Researcher: The target is bacteriohemerythrin from Pseudomonadota: MALIEWRDEFSVGVPDVDHEHQELIALINDLHAAMSSGDSDITVMDFLGEIYAHVSAHFALEEKIMRDQKYDQYAEHKADHEDLLDELRDIMDDYEENAYFSDDAFAKSVEKWFTDHFRNRDARLHKHLG

The starting nanobody, numbered sequentially along its chain, is: QVQLQESGGGLVQPGGSLRLSCAASGSIADFLSFGWYRQDPGKGRELVALIFDQEPTFYAGSVKGRFTISRDNAKNTVYLEMSSLKPEDTAVYYCNAYSRYEFGFLKAFWGQGTQVTVSS

Computed backbone of the complex, before any changes:
Amino acid sequence: MALIEWRDEFSVGVPDVDHEHQELIALINDLHAAMSSGDSDITVMDFLGEIYAHVSAHFALEEKIMRDQKYDQYAEHKADHEDLLDELRDIMDDYEENAYFSDDAFAKSVEKWFTDHFRNRDARLHKHLG
Amino acid sequence: QVQLQESGGGLVQPGGSLRLSCAASGSIADFLSFGWYRQDPGKGRELVALIFDQEPTFYAGSVKGRFTISRDNAKNTVYLEMSSLKPEDTAVYYCNAYSRYEFGFLKAFWGQGTQVTVSS
Repeated sequence: MALIEWRDEFSVGVPDVDHEHQELIALINDLHAAMSSGDSDITVMDFLGEIYAHVSAHFALEEKIMRDQKYDQYAEHKADHEDLLDELRDIMDDYEENAYFSDDAFAKSVEKWFTDHFRNRDARLHKHLG
Repeated sequence: QVQLQESGGGLVQPGGSLRLSCAASGSIADFLSFGWYRQDPGKGRELVALIFDQEPTFYAGSVKGRFTISRDNAKNTVYLEMSSLKPEDTAVYYCNAYSRYEFGFLKAFWGQGTQVTVSS
């Protein structure tokens, strides 16, 4: 059962970027499934760490594409990426400090963070490249 | 093929220091990021530190202020300077790197790990 399903409205019109977003969705869904099964030694901090590293690499790839294509709102989009990483860092910090944080509440927080990224922050890149 | 090789682990007393190194070799020369993870037996790997280009972008709360990540792109090597070491820092430390692979896939590469033991 997928926590996040790909939707056409998530597309930013750049095939390599869309593919990386689909890979991130698959990673989030796989780690969520492993946590939900209850038979894994995987920790929430391991899950968050892998997502953070992957998102950081993905944003670096998007930023390289924006620079290579001379995207005129590069600085604004880079700032949006930094804000998103700060929000994910805050989720990680809150979990580390909060022993009552449930797997379900965590999964919903990650899902909301992810969909906000696509719905609100990457749409500007899609309009520029479209 | 890409290989990551960690070194610099060992036994150290509480309050001591170690420097971990991880050298990347092989046909891929352009890594987007390097990271350090650590793992206790039977648990998942905790992200400890992450660096993109020359900018450290993550430290775990438990190591912030004590650990420093850096990289030397000329040598394809990432470092973790560890100071004020505590018994709870005892773990196998793994080097990780991300590069772009074929068809737009990000590819993660992992080293074999190096043991750090902090005990009196």

Modeller: All structures and outcomes here are computed predictions, not laboratory measurements.

Researcher: The first round makes L32→I in the binder's CDR1 and F58→Y in its CDR2. What happens?

Modeller: The predicted effect is positive, and both changes enter the current lead. Binder L32 only grazes target A57, whereas isoleucine, branched nearer the backbone, rests against it. Tyrosine at 58 keeps the ring's contacts with target Y52, R89 and M92, and binder Y37 now meets target E50. Closer packing may explain the gain, but neither change can be credited alone.

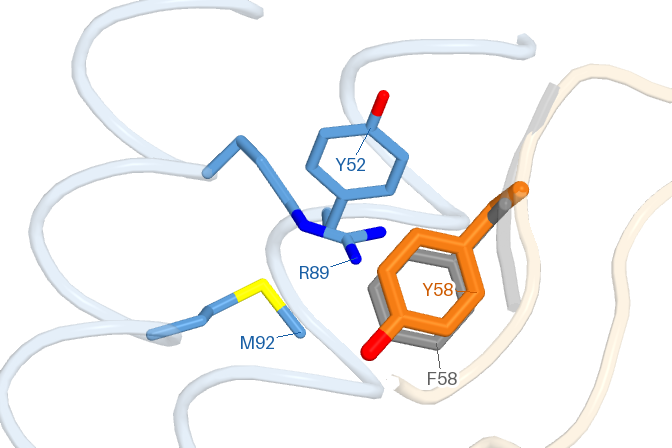
Binder F58→Y, with the old side chain gray, the new one orange, and target Y52, R89 and M92 blue. Each close-up shows one of several predicted models, with close polar atoms joined by dashes; the discussion ignores those that don't recur across predictions.

Researcher: What about Y58→E with F105→Y in CDR3?

Modeller: That ranks worse. Glutamate hydrogen-bonds to target Y52 but gives up the ring's packing against Y52, R89 and M92. The new tyrosine at 105 settles against target H19, while binder E55 gains a salt bridge to target R67 but approaches the like-charged E63. The new contacts apparently fail to make up for the lost packing.

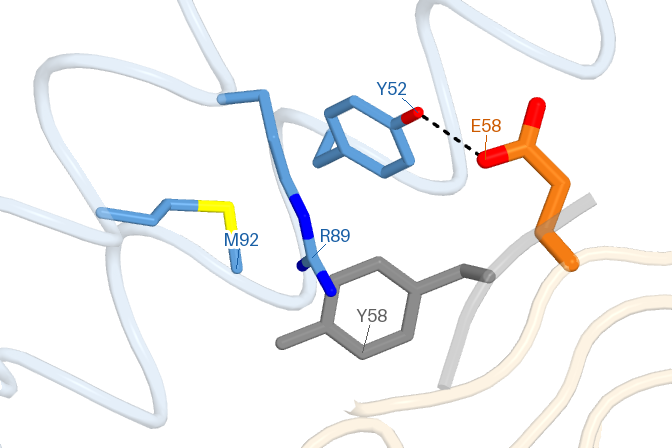
Binder Y58→E beside target Y52, R89 and M92.

Researcher: And L50→F in CDR2 with F103→I in CDR3?

Modeller: The pair is predicted to impair binding. Phenylalanine keeps leucine's contacts with target Y52 and A53 and adds S56. Binder F103 brushes target D16 and I65, whereas isoleucine finds no lasting partner. With a salt bridge also appearing between binder K64 and target D93, the contacts don't readily explain the decline.

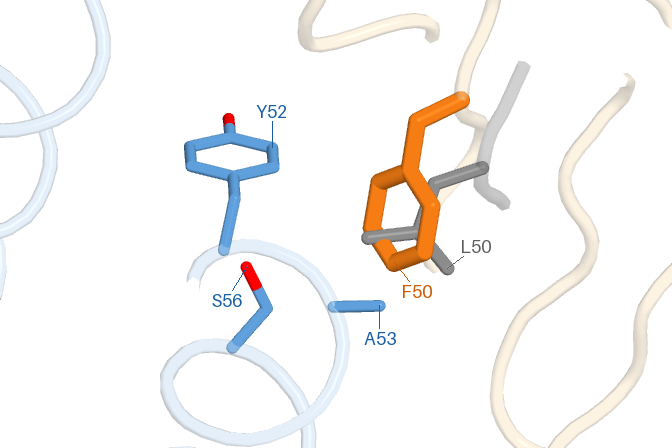
Binder L50→F with target Y52, A53 and S56.

Researcher: How does I32→N fare alongside Y98→V in CDR3?

Modeller: It ranks far worse, and the binder can no longer be placed reliably. In the current lead, I32 touches target A57, and Y98 lies over target A53, H54 and A57 on a helix. Asparagine is polar and valine much shorter than tyrosine, so both could leave those small, nonpolar alanines poorly covered.

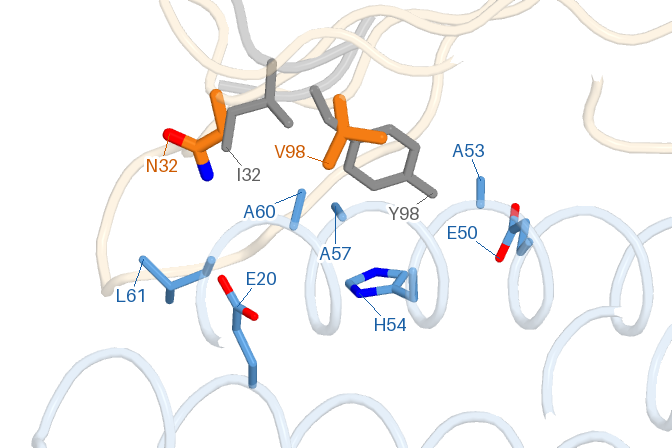
Binder Y98→V and I32→N near target E20, E50, A53, H54, A57, A60 and L61.

Researcher: Suppose the changes are I32→Y and L50→I.

Modeller: The predicted effect is strongly negative, with no trustworthy arrangement of the complex. Tyrosine may be too bulky where I32 meets target A57. Isoleucine at 50 keeps leucine's size but moves its branch point, which could disturb the fit against target Y52 and A53.

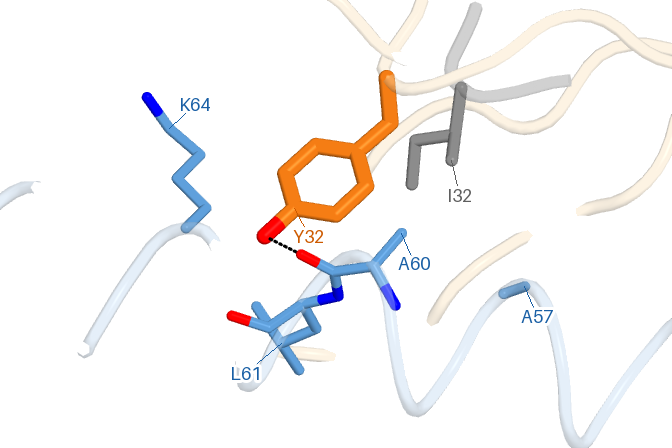
Binder I32→Y beside target A57, A60, L61 and K64.

Researcher: What do F103→H and L106→H do, both in CDR3?

Modeller: They are predicted to impair binding severely, and the binder's placement becomes uncertain. Its F103 is peripheral, but L106 sits against target A57, H58 and L61. Putting a polar ring into that packed spot seems the likelier cause, though the changes aren't separated.

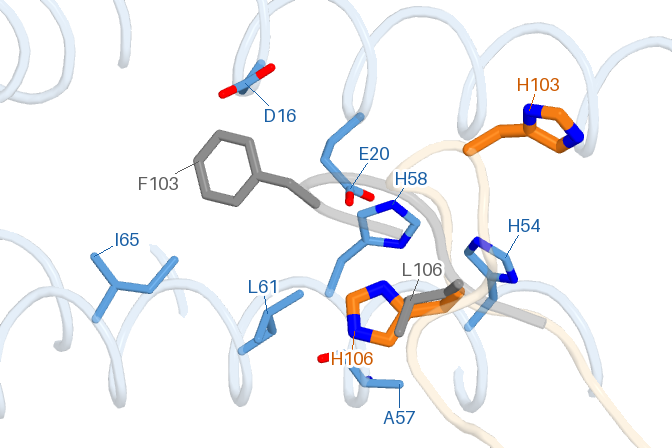
Binder L106→H and F103→H, overlaid on the earlier pose, with target D16, E20, H54, A57, H58, L61 and I65.

Researcher: In the same loop, what about R100→E with L106→N?

Modeller: This ranks far worse, leaving no dependable new contacts to read. Binder R100 and L106 both lean on target L61 in the current lead. Asparagine offers less nonpolar surface than leucine, and glutamate shortens position 100 while reversing its charge near a rather acidic site. Either could contribute.

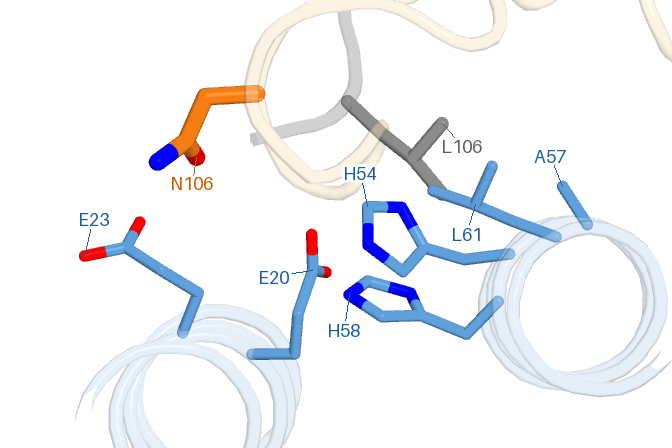
Binder L106→N, overlaid on the earlier pose, with target E20, E23, H54, A57, H58 and L61.

Researcher: How about Y58→S and Y98→R?

Modeller: Their predicted effect is sharply negative, and no convincing complex emerges. Serine is probably too small to span target Y52, R89 and M92. Arginine puts a flexible, charged chain where a flat ring covered target A53, H54 and A57, so separate aromatic contacts are disturbed at once.

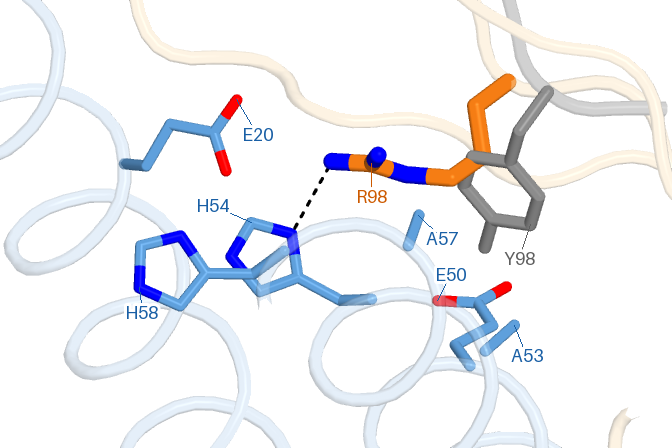
Binder Y98→R near target E20, E50, A53, H54, A57 and H58.

Researcher: What if Y58→E is paired with F103→Y?

Modeller: The design ranks far worse, with its position on the target unresolved. Glutamate again removes the ring that lies against target Y52, R89 and M92, while position 103 merely gains a hydroxyl at the interface's edge. The contacts don't explain why this pairing falls further than the earlier one containing Y58→E.

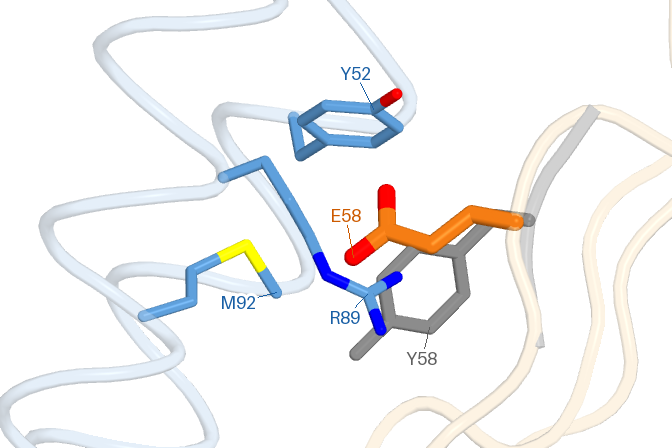
Binder Y58→E, overlaid on the earlier pose, with target Y52, R89 and M92.

Researcher: And I32→F with F103→Y?

Modeller: Binding is predicted to be greatly impaired, and the modelled placement is unreliable. Phenylalanine keeps binder position 32 hydrophobic, so if that change is responsible, the problem is probably the size or shape of a ring beside target A57. A contribution from F103→Y can't be excluded.

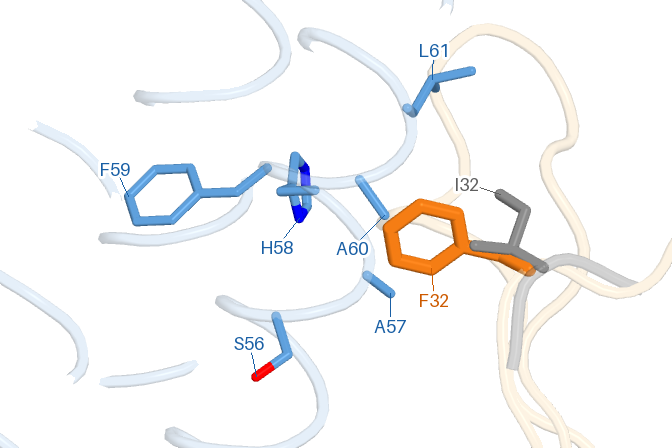
Binder I32→F, overlaid on the earlier pose, with target S56, A57, H58, F59, A60 and L61.

Researcher: What comes of Y59→E in CDR2 with L106→S?

Modeller: A strongly negative predicted effect, without a credible docked structure. Binder Y59 hydrogen-bonds to target R89 through its backbone, which glutamate could in principle still do. Serine, however, lacks most of the hydrocarbon that L106 lays against target A57, H58 and L61, making it the more obvious suspect.

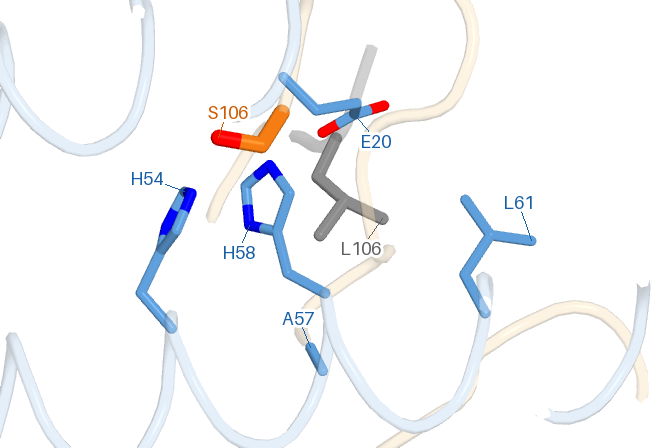
Binder L106→S, overlaid on the earlier pose, with target E20, H54, A57, H58 and L61.

Researcher: How do L50→I and Y98→E rank?

Modeller: Far worse, and the geometry is too uncertain to assign contacts. Glutamate replaces the ring over target A53, H54 and A57 with a negative charge, costly to bury and possibly repelled by nearby target E50. Reshaping binder position 50 may also disturb packing on the same helix.

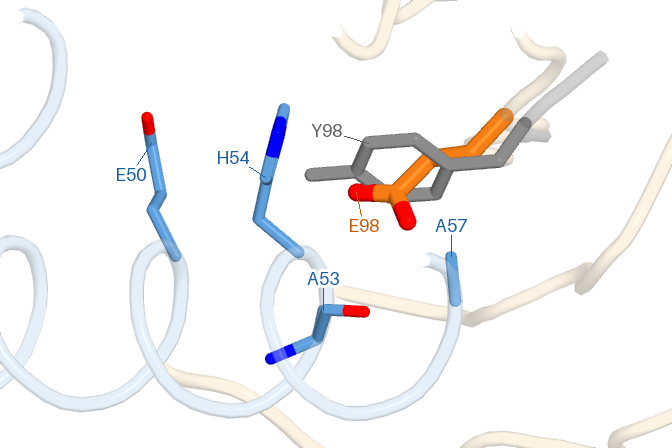
Binder Y98→E, overlaid on the earlier pose, with target E50, A53, H54 and A57.

Researcher: What about F103→Y with L106→I?

Modeller: The predicted effect is roughly neutral, so the current lead stays. Isoleucine keeps contact with target A57 and H58, though not L61, and binder Y103 has no steady partner. This suggests that 106 tolerates a similar aliphatic side chain, and that F103→Y was probably not the sole cause of the earlier large drops.

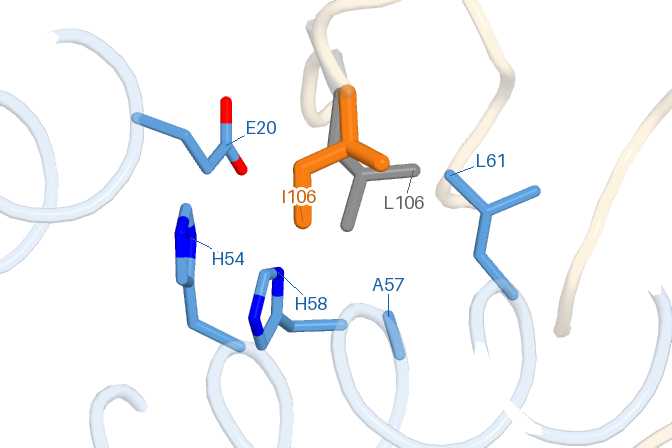
Binder L106→I beside target E20, H54, A57, H58 and L61.

Researcher: And Y98→R together with L106→Y?

Modeller: That ranks far worse and yields no reliable binding mode. Binder Y98 and L106 converge on target A57, so a charge and a larger ring arrive at the same stretch of helix. Every replacement of Y98 has accompanied a large drop, though always with a second change.

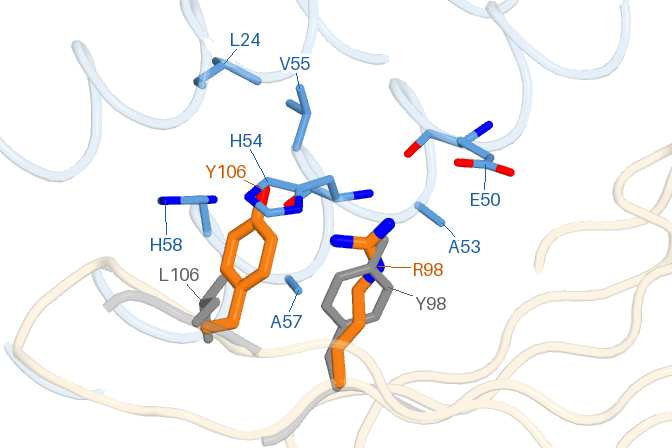
Binder L106→Y and Y98→R, overlaid on the earlier pose, with target residues including A53, H54, A57 and H58.

Researcher: What happens with F103→D and G104→V in CDR3?

Modeller: They are predicted to improve binding greatly, and both join the current lead. The old residues only skim the target, F103 at D16 and I65, and G104 at D16 and E20. Neither replacement makes a lasting contact. Instead, neighbouring binder F105 gains packing against target E20 and H58, and also lies against L61, E62 and I65. Binder I32 adds target A60, while Y37 loses target E50.

Valine restricts the backbone more than glycine, and aspartate suits solvent better than phenylalanine, so the pair may favor a loop shape that seats F105. That is an inference, and their separate shares are unknown.

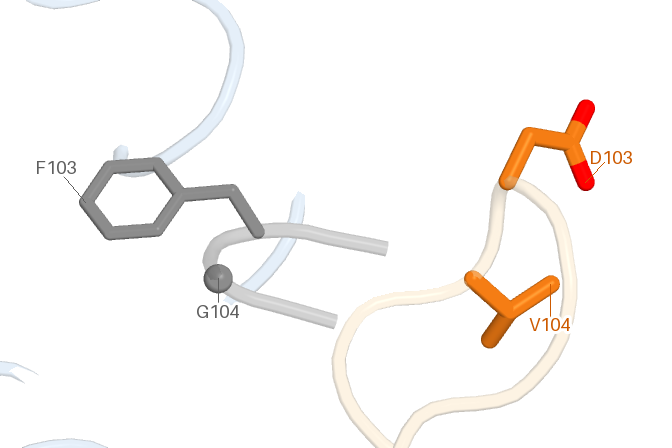
Binder F103→D and G104→V, with the old binder overlaid on the new pose and no target residue close enough to draw.

Researcher: How about F52→Y in CDR2 with F105→I?

Modeller: The predicted effect is strongly negative. Isoleucine holds none of F105's contacts with target E20, H58, L61, E62 and I65. At binder position 52, tyrosine hydrogen-bonds to target R67 and the backbone of A60, but of the former packing against S56, A57 and A60, only A60 remains. Binder I32 also loses target A60 and L61. Lost packing seems to outweigh the added hydrogen bonds.

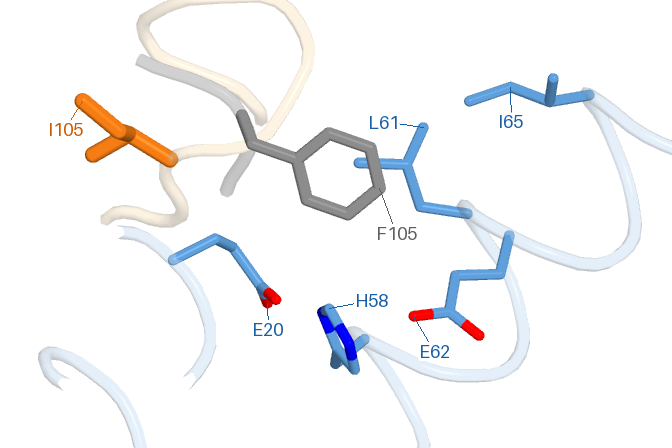
Binder F105→I with target E20, H58, L61, E62 and I65.

Researcher: What if I32→L restores the starting residue, alongside R100→T?

Modeller: It ranks worse. Leucine keeps target A60 and L61 but loses A57. Threonine rests against target L61, which R100 only brushes in the current lead, yet binder F105 loses its packing with target E20, H58 and L61. Either change might unsettle that neighbouring ring.

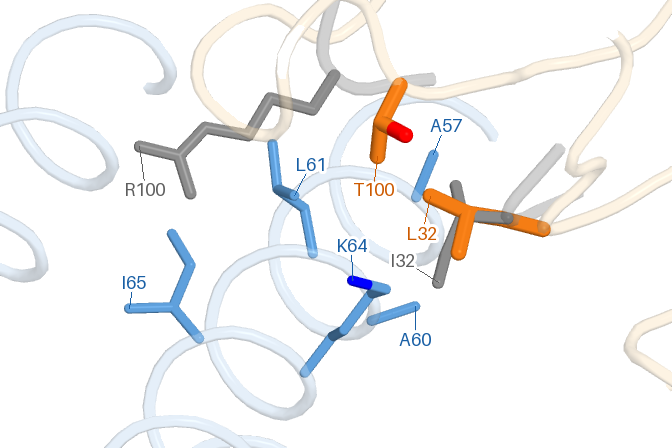
Binder I32→L and R100→T near target A57, A60, L61, K64 and I65.

Researcher: And Y58→K with Y59→D?

Modeller: The pair is predicted to impair binding substantially, and the binder shifts on the target. Its Y58 had covered target Y52 and M92; lysine instead forms salt bridges with target E63 and E82, close to the like-charged K78. Binder position 59 has no stable contact before or after. Binder I32, F52 and F105 lose target L61, A57 and H58 respectively, so the salt bridges appear to come at the expense of central packing.

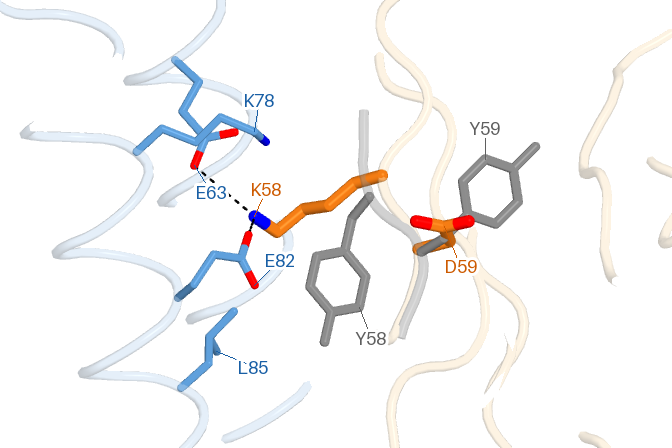
Binder Y58→K and Y59→D, with the old binder overlaid on the new pose, near target E63, K78, E82 and L85.

Researcher: Which design is best overall?

Modeller: The one carrying L32→I, F58→Y, F103→D and G104→V. It ranks far better than the start and has a confidently predicted interface. Its sequence is: QVQLQESGGGLVQPGGSLRLSCAASGSIADFISFGWYRQDPGKGRELVALIFDQEPTYYAGSVKGRFTISRDNAKNTVYLEMSSLKPEDTAVYYCNAYSRYEDVFLKAFWGQGTQVTVSS

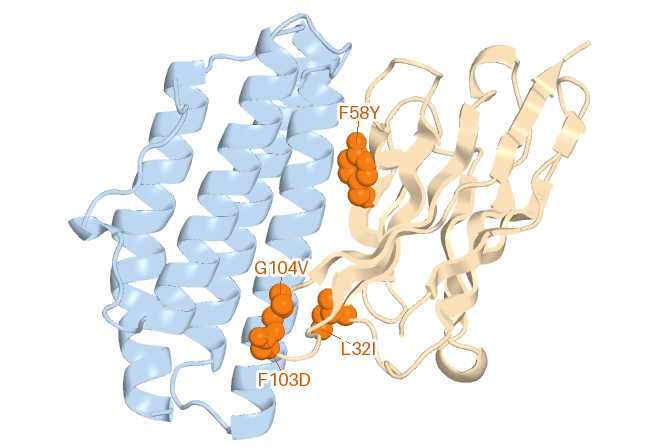
The final complex, with the target pale blue, the binder pale orange and side chains that differ from the start as orange spheres.

Researcher: So what does this target want from a binder?

Modeller: The predictions favor close nonpolar and aromatic coverage of the target helix around A53, A57, A60 and L61. On the binder, that means isoleucine at 32, leucine at 50, phenylalanine at 52, tyrosine at 98, and leucine or isoleucine at 106. Aromatic rings flank this core: Y58 against target Y52 and M92, and F105 around target H58, L61 and I65. Binder D103 and V104 are favored together, probably for loop shape. The framework adds polar contacts, including a salt bridge from K43 to target D41.

The predictions argue against small or charged replacements at binder positions 58 and 98, polar or aromatic ones at 32 and 106, and trading central packing for hydrogen bonds or salt bridges. Because the changes come in pairs, each single-position preference remains an inference.